# Nanobody design against an Actinomycetes HTH LysR-type domain-containing protein

Target sequence: MSLTALRVFRAVAEQGTFTTAAASLGYTQSAVSRQIAAIERVAGAELLERRRDGVRLTAAGRVVMRCAAVVLDEIDATARELSGLPGEAGTVRLG

Starting nanobody, numbered sequentially: EVKLVESGGGLVQPGGSLRLSCAASGSISRFLYMGWYRQTPGKQRDLVADILVGGRAYYGDSVKGRFTISRDNTKNTVYLQMNSLKPEDTAVYYCYGDDYGFEQYWGQGTQVTVSS

Predicted complex (target, then binder):
């Protein structure tokens, strides 16, 4: 389960469609779809319920979302801390 | 820790309109989903409408085209405009917020009655 897959999963859940999530991330819709398929394969369950009007979290999706929120928040907090170090300003590369 | 308070319920004739409000005691941008369920006696709560943090709205099939959900992040409030009301819309309406799967917050409920 990669950080990219978690970021894509959160974006899809927040935006409500694969298309709008792709636009927000600068990915193609097919790239987003592949990342969702990968995380669902690792989870062993569908994480998103596909509907006429978009997608919503399944019960399993809610479990993985809690994990994604914690992990991604910690990664973002680390990036901010690195940006604040003396003599080091600018972009922080995190994975 | 977040408190949700509904208002705007009441009695209205069929074909009438009501506007529900749900004020939160904290920032509503923390919720992945925020919106409304309704419940009639002896039945499960049914999703009426909610709005994603990204702004996309969802509606239950029975209310689509008649109800409109909106949010105001500066007032930490979500609104439900209910038009063309039917007797079938009679229920207790509960505001809810979902904090990214950690917790669901619920209001106390507000009664909506559609009757002649």
């Amino acid at each position: 389960m990669s950080l990219t897959a978690l970021r894509v999963f959160r974006a899809v859940a927040e935006q409500g469609t694969f298309t709008t999530a792709a636009a927000s991330l600068g990915y193609t819709q097919s790239a987003v779809s592949r990342q969702i398929a990968a995380i669902e394969r690792v989870a062993g369950a569908e994480l998103l319920e596909r509907r006429r009007d978009g997608v919503r979290l399944t019960a399993a999706g809610r479990v993985v979302m809690r994990c994604a929120a914690v992990v991604l928040d910690e990664i973002d907090a680390t990036a901010r801390e690195l940006s604040g170090l003396p003599g080091e300003a600018g972009t922080v590369r995190l994975g | 820790e977040v408190k949700l308070v509904e208002s705007g319920g009441g009695l209205v004739q069929p074909g009438g309109s009501l506007r529900l409000s749900c004020a939160a005691s904290g920032s509503i941008s923390r919720f992945l989903y925020m919106g409304w369920y309704r419940q009639t006696p002896g039945k499960q709560r049914d999703l009426v409408a909610d709005i994603l943090v990204g702004g996309r709205a969802y509606y239950g099939d029975s209310v689509k085209g008649r109800f409109t959900i909106s949010r105001d992040n500066t007032k930490n409030t979500v609104y439900l405009q209910m038009n063309s009301l039917k007797p079938e819309d009679t229920a207790v309406y509960y505001c809810y917020g979902d904090d990214y799967g950690f917790e669901q917050y619920w209001g106390q409920g507000t009664q909506v009655t559609v009757s002649s």

All structures and binding changes here are computed predictions, not measurements.

## 1. Binder positions 52, 53 and 58

The first trial put alanine in place of Leu52, proline in place of Val53 and asparagine in place of Tyr58, all in CDR2. Leu52 had grazed target residues Ala13 to Gly16, and Val53 had rested on target Glu14. Tyr58 had lain against target Asp53 and Arg56, hydrogen bonding to the target's Val55 backbone.

Predicted binding was reduced, so the starting design remained the incumbent, the best so far. Pro53 still met Glu14, but Ala52 reached less of the target and Asn58 kept only the Arg56 contact. The smaller side chains probably covered too little surface.

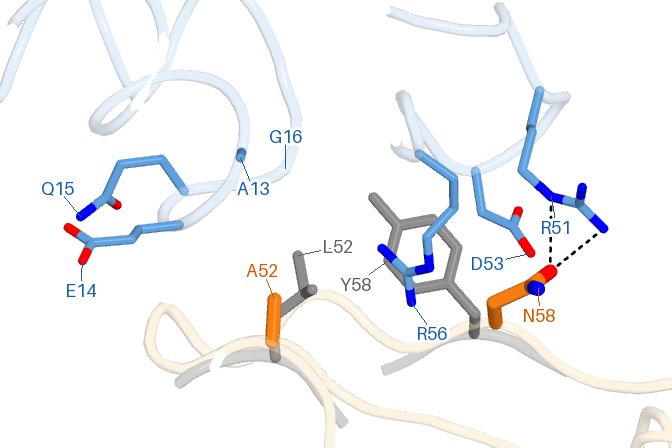
Asparagine in place of Tyr58 and alanine in place of Leu52, with old side chains gray, new ones orange and target residues, including Glu14, Asp53 and Arg56, blue. Throughout, dashed lines are the polar contacts of just the one model drawn; the description keeps to bonds found in a majority of the models.

## 2. Binder positions 50, 101 and 102

Serine went in place of Asp50, which had formed a salt bridge with target Arg56. In CDR3, aspartate went in place of Gly101, whose backbone had bonded to target Arg66, and valine in place of Phe102, which had covered target Arg66, Ala69 and Val70.

Predicted binding was sharply reduced, and no reliable complex emerged. Losing both a charge pair and an aromatic ring could explain this.

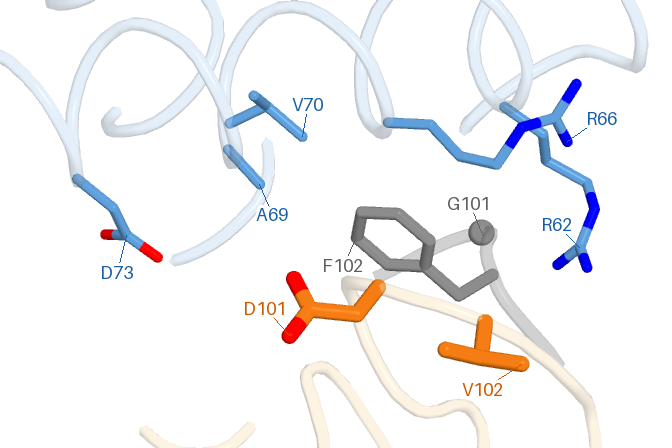
Aspartate in place of Gly101 and valine in place of Phe102, overlaid on the incumbent's pose near target Arg66, Ala69 and Val70.

## 3. Binder positions 52, 56 and 98

This trial had valine in place of Leu52, asparagine in place of Arg56 and glutamate in place of Asp98. Leu52 had made only glancing contact. The binder's arginine had lain on target Gly16 and Thr17 and bonded to the target's Asp53 backbone, while Asp98 had paired with target Arg62.

Predicted binding improved, and this became the incumbent. Val52 sat against target Glu14, Gln15 and Arg56. Asn56 kept the Gly16 and Asp53 contacts and added hydrogen bonds to target Arg56, while Glu98 added packing to the salt bridge. A neutral amide may suit that target arginine better than another positive charge, though no substitution was tested alone.

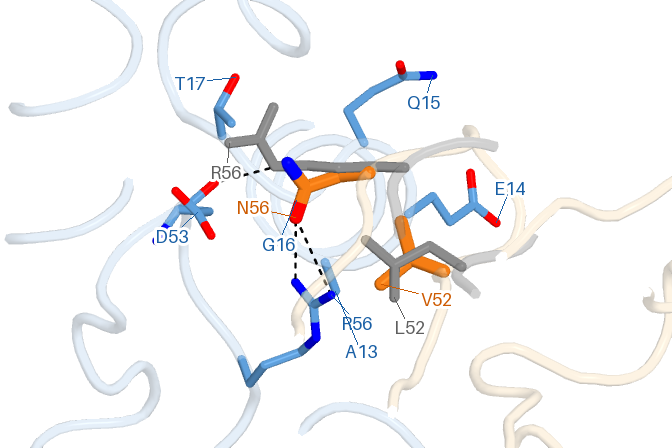
Asparagine in place of Arg56 and valine in place of Leu52, beside target Glu14, Gln15, Asp53 and Arg56.

## 4. Binder positions 53 and 102

Next came proline in place of Val53, which had touched target Glu14, and tryptophan in place of Phe102, which by then rested on target Arg62 and Arg66.

The pair improved predicted binding and was carried forward. Pro53 kept the Glu14 contact, and Trp102 lay on target Arg62 and Val63. Binder Arg30 formed a salt bridge with target Asp73, though close to the like-charged target Arg10. The broader ring may have covered the helix better, and proline may have stiffened CDR2.

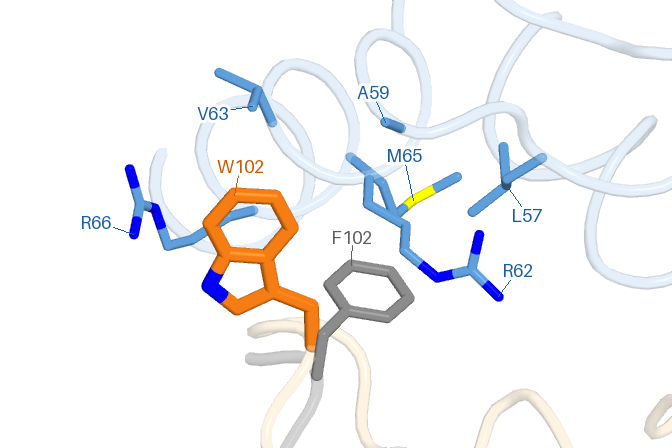
Tryptophan in place of Phe102, among target Arg62, Val63 and Arg66.

## 5. Binder positions 33, 56 and 102

Arginine was tried in place of Tyr33, a CDR1 residue that had packed against target Arg56 and Leu57 and bonded to the latter's backbone. Arginine also returned in place of Asn56, the hydrogen-bond partner of target Asp53 and Arg56, and phenylalanine in place of Trp102, which had covered target Arg62 and Val63.

Predicted binding fell steeply, with no dependable pose. Both restored residues had been tolerated earlier, which casts suspicion on Arg33, a new positive charge beside the target's Arg56.

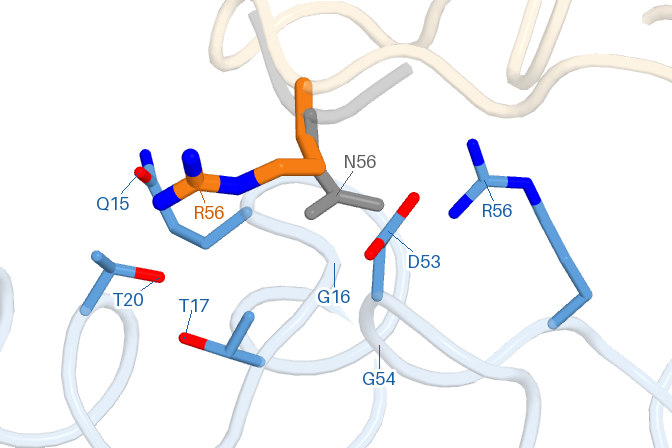
Arginine in place of Asn56, overlaid on the incumbent's pose near target Gly16, Asp53 and Arg56.

## 6. Binder positions 32, 56 and 98

The substitutions were valine in place of Leu32, threonine in place of Asn56 and histidine in place of Glu98. Leu32 had nestled against target Ala13, Glu14 and Leu57, Asn56 had bonded to target Asp53 and Arg56, and Glu98 had paired with target Arg62.

The result was a large reduction in predicted binding. Val32 only brushed the target, Thr56 traded the asparagine's bonds for one to the target's Gln15 backbone, and His98 found no stable partner. Weakening three sites together probably accounted for the drop.

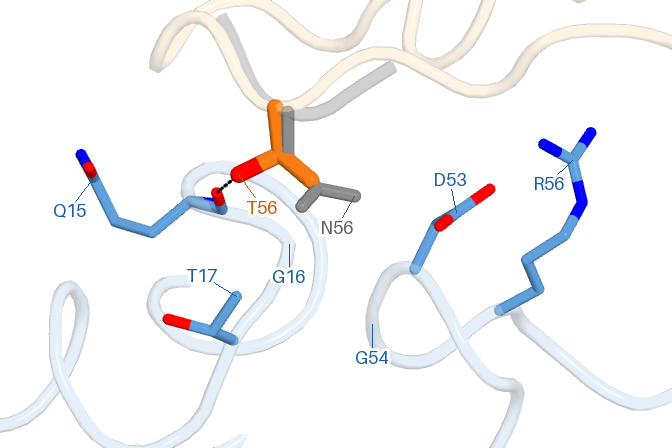
Threonine in place of Asn56, near target Gln15, Gly16, Asp53 and Arg56.

## 7. Binder positions 58, 59 and 101

Tryptophan went in place of Tyr58, which now lay on target Arg51 and Arg52, and histidine in place of Tyr59, whose backbone had bonded to that Arg52. Asparagine went in place of Gly101, which had skimmed target Arg66.

Predicted binding was essentially unchanged, and the incumbent stayed. Trp58 kept only Arg51 and His59 had no lasting contact, but Asn101 settled on Arg66 and binder Trp102 touched more of the target. Gains and losses may have cancelled.

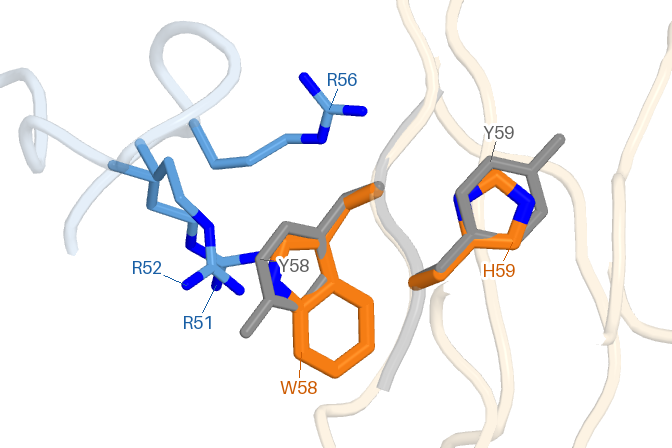
Tryptophan in place of Tyr58 and histidine in place of Tyr59, beside target Arg51 and Arg52.

## 8. Binder positions 33 and 56

This variant had phenylalanine in place of Tyr33 and aspartate in place of Asn56. The old residues had hydrogen bonded to the target's backbone at Leu57 and Asp53, respectively, and both had touched target Arg56.

Predicted binding was greatly reduced, and the complex could not be placed with confidence. Both substitutions preserved shape but removed a hydrogen-bond donor, which suggests that shape alone was insufficient.

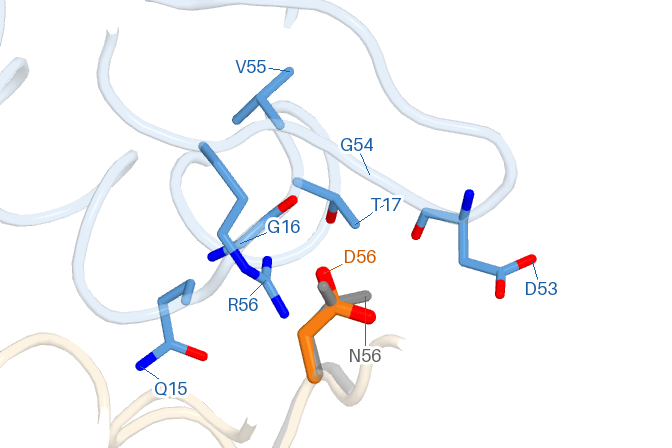
Aspartate in place of Asn56, overlaid on the incumbent's pose near target Asp53 and Arg56.

## 9. Binder positions 50, 54 and 58

CDR2 received valine in place of Asp50, proline in place of Gly54 and arginine in place of Tyr58. Asp50 had paired with target Arg56, Gly54 had bonded backbone to backbone with target Glu14, and Tyr58 had rested on target Arg51 and Arg52.

Predicted binding dropped heavily, leaving no trustworthy pose. Any of the three could have contributed: valine cannot form a salt bridge, proline lacks a backbone NH, and arginine brought positive charge to a basic patch.

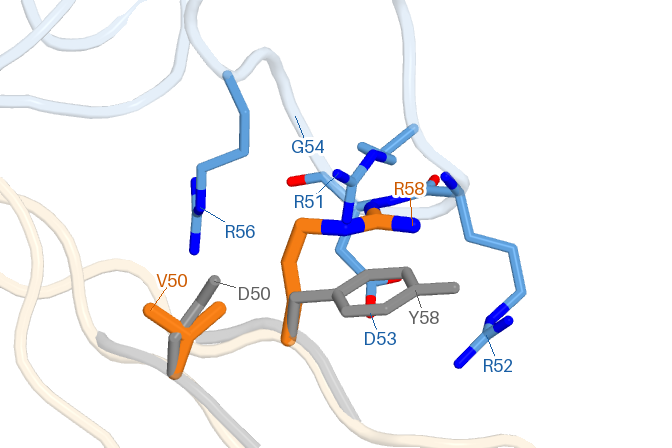
Arginine in place of Tyr58 and valine in place of Asp50, overlaid on the incumbent's pose near target Arg51, Arg52 and Arg56.

## 10. Binder positions 33, 51 and 54

Tryptophan was put in place of both Tyr33 and Ile51, and histidine in place of Gly54. Tyr33 had engaged target Arg56 and Leu57, Ile51 had grazed that arginine, and Gly54 had bonded to the target's Glu14 backbone.

Here predicted binding was much reduced, and the pose was uncertain. Three bulkier residues may have crowded the interface or distorted the loops.

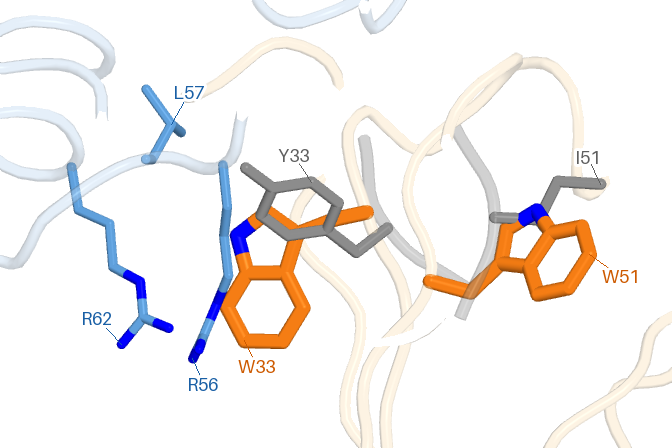
Tryptophan in place of Tyr33 and Ile51, near target Arg56 and Leu57.

## 11. Binder positions 54, 57 and 101

Glutamate went in place of Gly54, the backbone partner of target Glu14, and leucine in place of both Ala57 and Gly101. Ala57 had lightly touched target Asp53 and Arg56, and Gly101 had brushed target Arg66.

A large loss of predicted binding followed, without a credible complex. Position 101 had already accepted a side chain, so Glu54 seemed a likelier cause, adding bulk and negative charge beside Glu14. Leu57 in the binder could not be excluded.

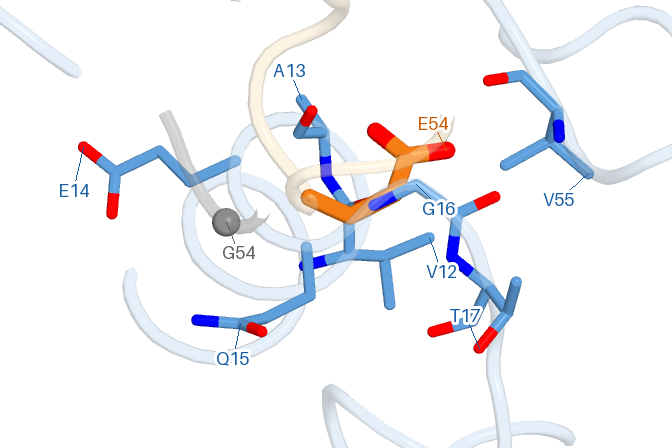
Glutamate in place of Gly54, overlaid on the incumbent's pose near target Glu14, Gln15 and Gly16.

## 12. Binder positions 32 and 56

The trial combined glutamine in place of Leu32, which had packed against target Ala13, Glu14 and Leu57, with tyrosine in place of Asn56, which had bonded to target Asp53 and Arg56.

Predicted binding was strongly reduced. Gln32 bonded to the Ala13 backbone but lost Glu14. Tyr56 spread over target Gly16, Thr17 and Gly54 and bonded to Asp53, but lost target Arg56. The new contacts apparently could not replace leucine's nonpolar fit and asparagine's bonding pattern.

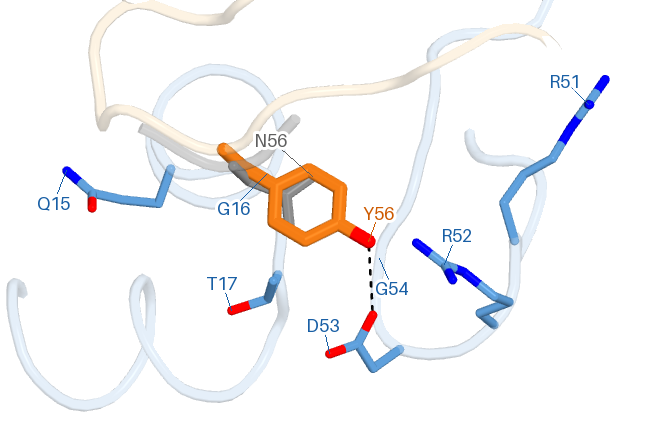
Tyrosine in place of Asn56, beside target Gly16, Thr17, Asp53 and Gly54.

## 13. Binder positions 33, 53 and 98

Phenylalanine went in place of Tyr33, valine in place of Pro53 and aspartate in place of Glu98. The old residues had met the target at Arg56 and Leu57, at Glu14, and at Arg62, respectively.

This reduced predicted binding by a wide margin. Val53 still touched Glu14 and Asp98 kept the salt bridge, but Phe33 lost Leu57 and only grazed Arg56. As in trial 8, the missing hydroxyl was a likely cause, although the two reversions may have contributed.

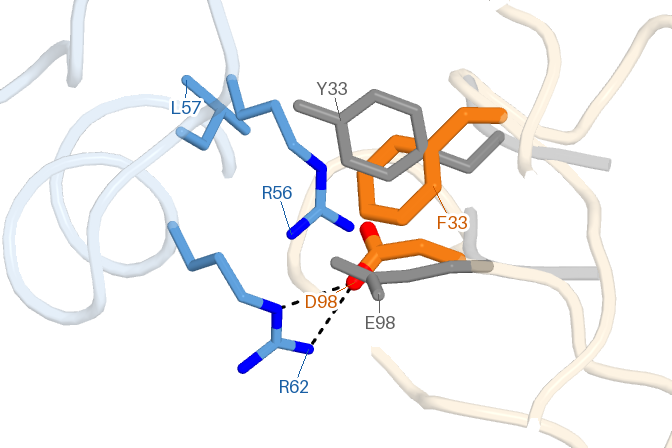
Phenylalanine in place of Tyr33 and aspartate in place of Glu98, near target Arg56, Leu57 and Arg62.

## 14. Binder positions 30 and 56

Leucine was tried in place of Arg30, which had paired with target Asp73 near target Arg10. Proline went in place of Asn56, which had touched target Gly16 and bonded to target Asp53 and Arg56.

Predicted binding was far lower. Leu30 made no consistent contact, and Pro56 kept only Gly16. The Asp73 bridge had also vanished in trial 7 without a net penalty, so the lost hydrogen bonds at binder position 56 probably mattered more.

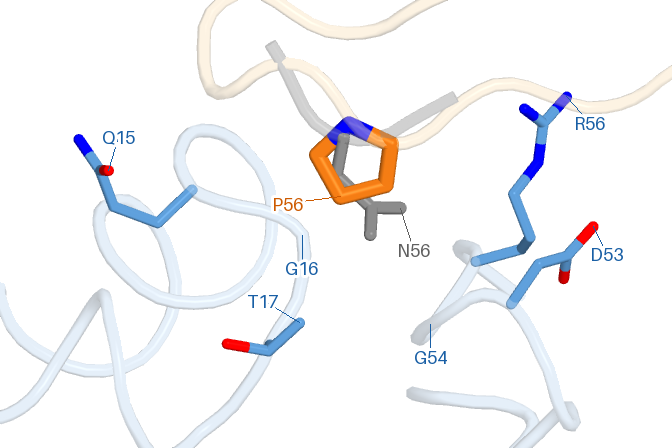
Proline in place of Asn56, near target Gly16, Asp53 and Arg56.

## 15. Binder positions 52 and 102

This variant carried phenylalanine in place of Val52, which had fitted between target Glu14, Gln15 and Arg56, and glutamine in place of Trp102, which had covered target Arg62 and Val63.

Predicted binding declined severely, and no convincing pose was found. The new ring may have overfilled valine's space, while glutamine offered much less packing surface than tryptophan.

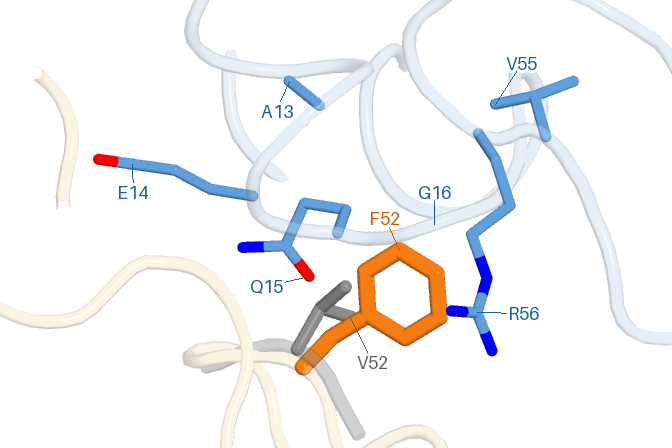
Phenylalanine in place of Val52, overlaid on the incumbent's pose near target Glu14, Gln15 and Arg56.

## 16. Binder positions 58, 99 and 101

Asparagine went in place of Tyr58, threonine in place of Asp99 and lysine in place of Gly101. Tyr58 had rested on target Arg51 and Arg52, Asp99 had lacked a stable partner, and Gly101 had skimmed target Arg66.

Predicted binding improved, making this the incumbent. Lys101 lay along Arg66 despite their like charges, and binder Trp102 gained target Ala59. Asn58 only brushed target Arg51 and Arg56, and Thr99 had no steady contact. Extra CDR3 packing may have helped, but the contacts did not clearly explain the gain.

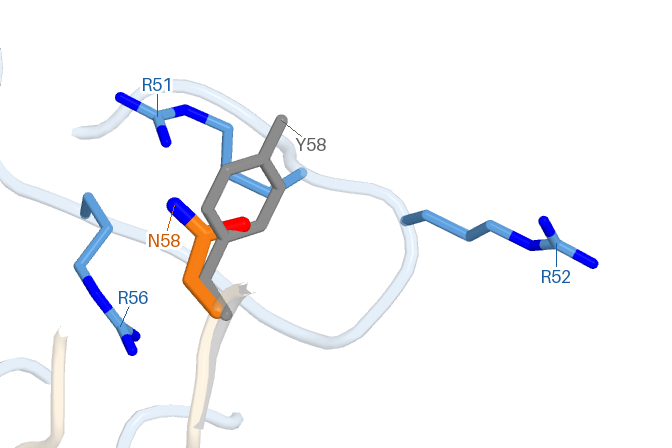
Asparagine in place of Tyr58, near target Arg51, Arg52 and Arg56.

## The best design and what the target favors

The best design combined the substitutions of trials 3, 4 and 16. Its predicted binding was greatly improved over the start, with a confidently modelled interface.

Final sequence: EVKLVESGGGLVQPGGSLRLSCAASGSISRFLYMGWYRQTPGKQRDLVADIVPGGNANYGDSVKGRFTISRDNTKNTVYLQMNSLKPEDTAVYYCYGETYKWEQYWGQGTQVTVSS

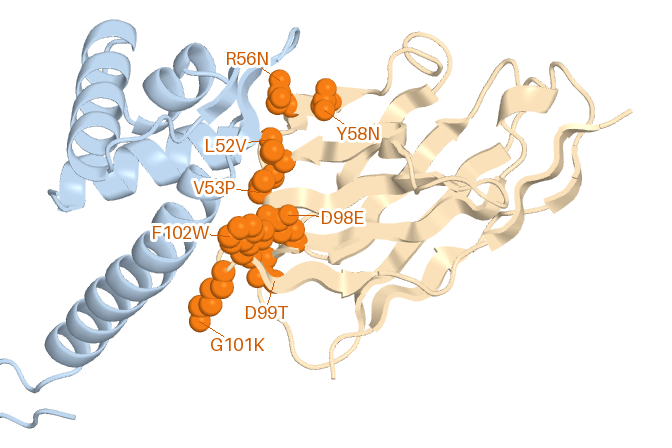
The final complex, with the target pale blue, the binder pale orange and side chains that differ from the start as orange spheres.

Because substitutions always came in groups, preferences at single positions are inferences. Around target Arg56 and Leu57, the predictions favored precise polar partners: an acid at binder position 50, a hydroxyl-bearing ring at Tyr33 and a small amide at Asn56. Around target Ala13 to Gly16, they favored nonpolar binder residues of moderate size (Leu32, Val52 and Pro53), with Gly54 making a backbone bond.

On the target helix bearing Arg62, they favored binder Glu98 for the salt bridge and a large aromatic at 102. Binder Tyr100, never varied, spanned target Arg10, Glu14, Met65 and Arg66. Binder positions 58, 99 and 101 appeared more permissive.

The predictions argued against replacing Asp50 or Gly54, removing the hydrogen-bonding groups of Tyr33 or Asn56, placing a ring at binder position 52, or putting a small or polar residue at 102.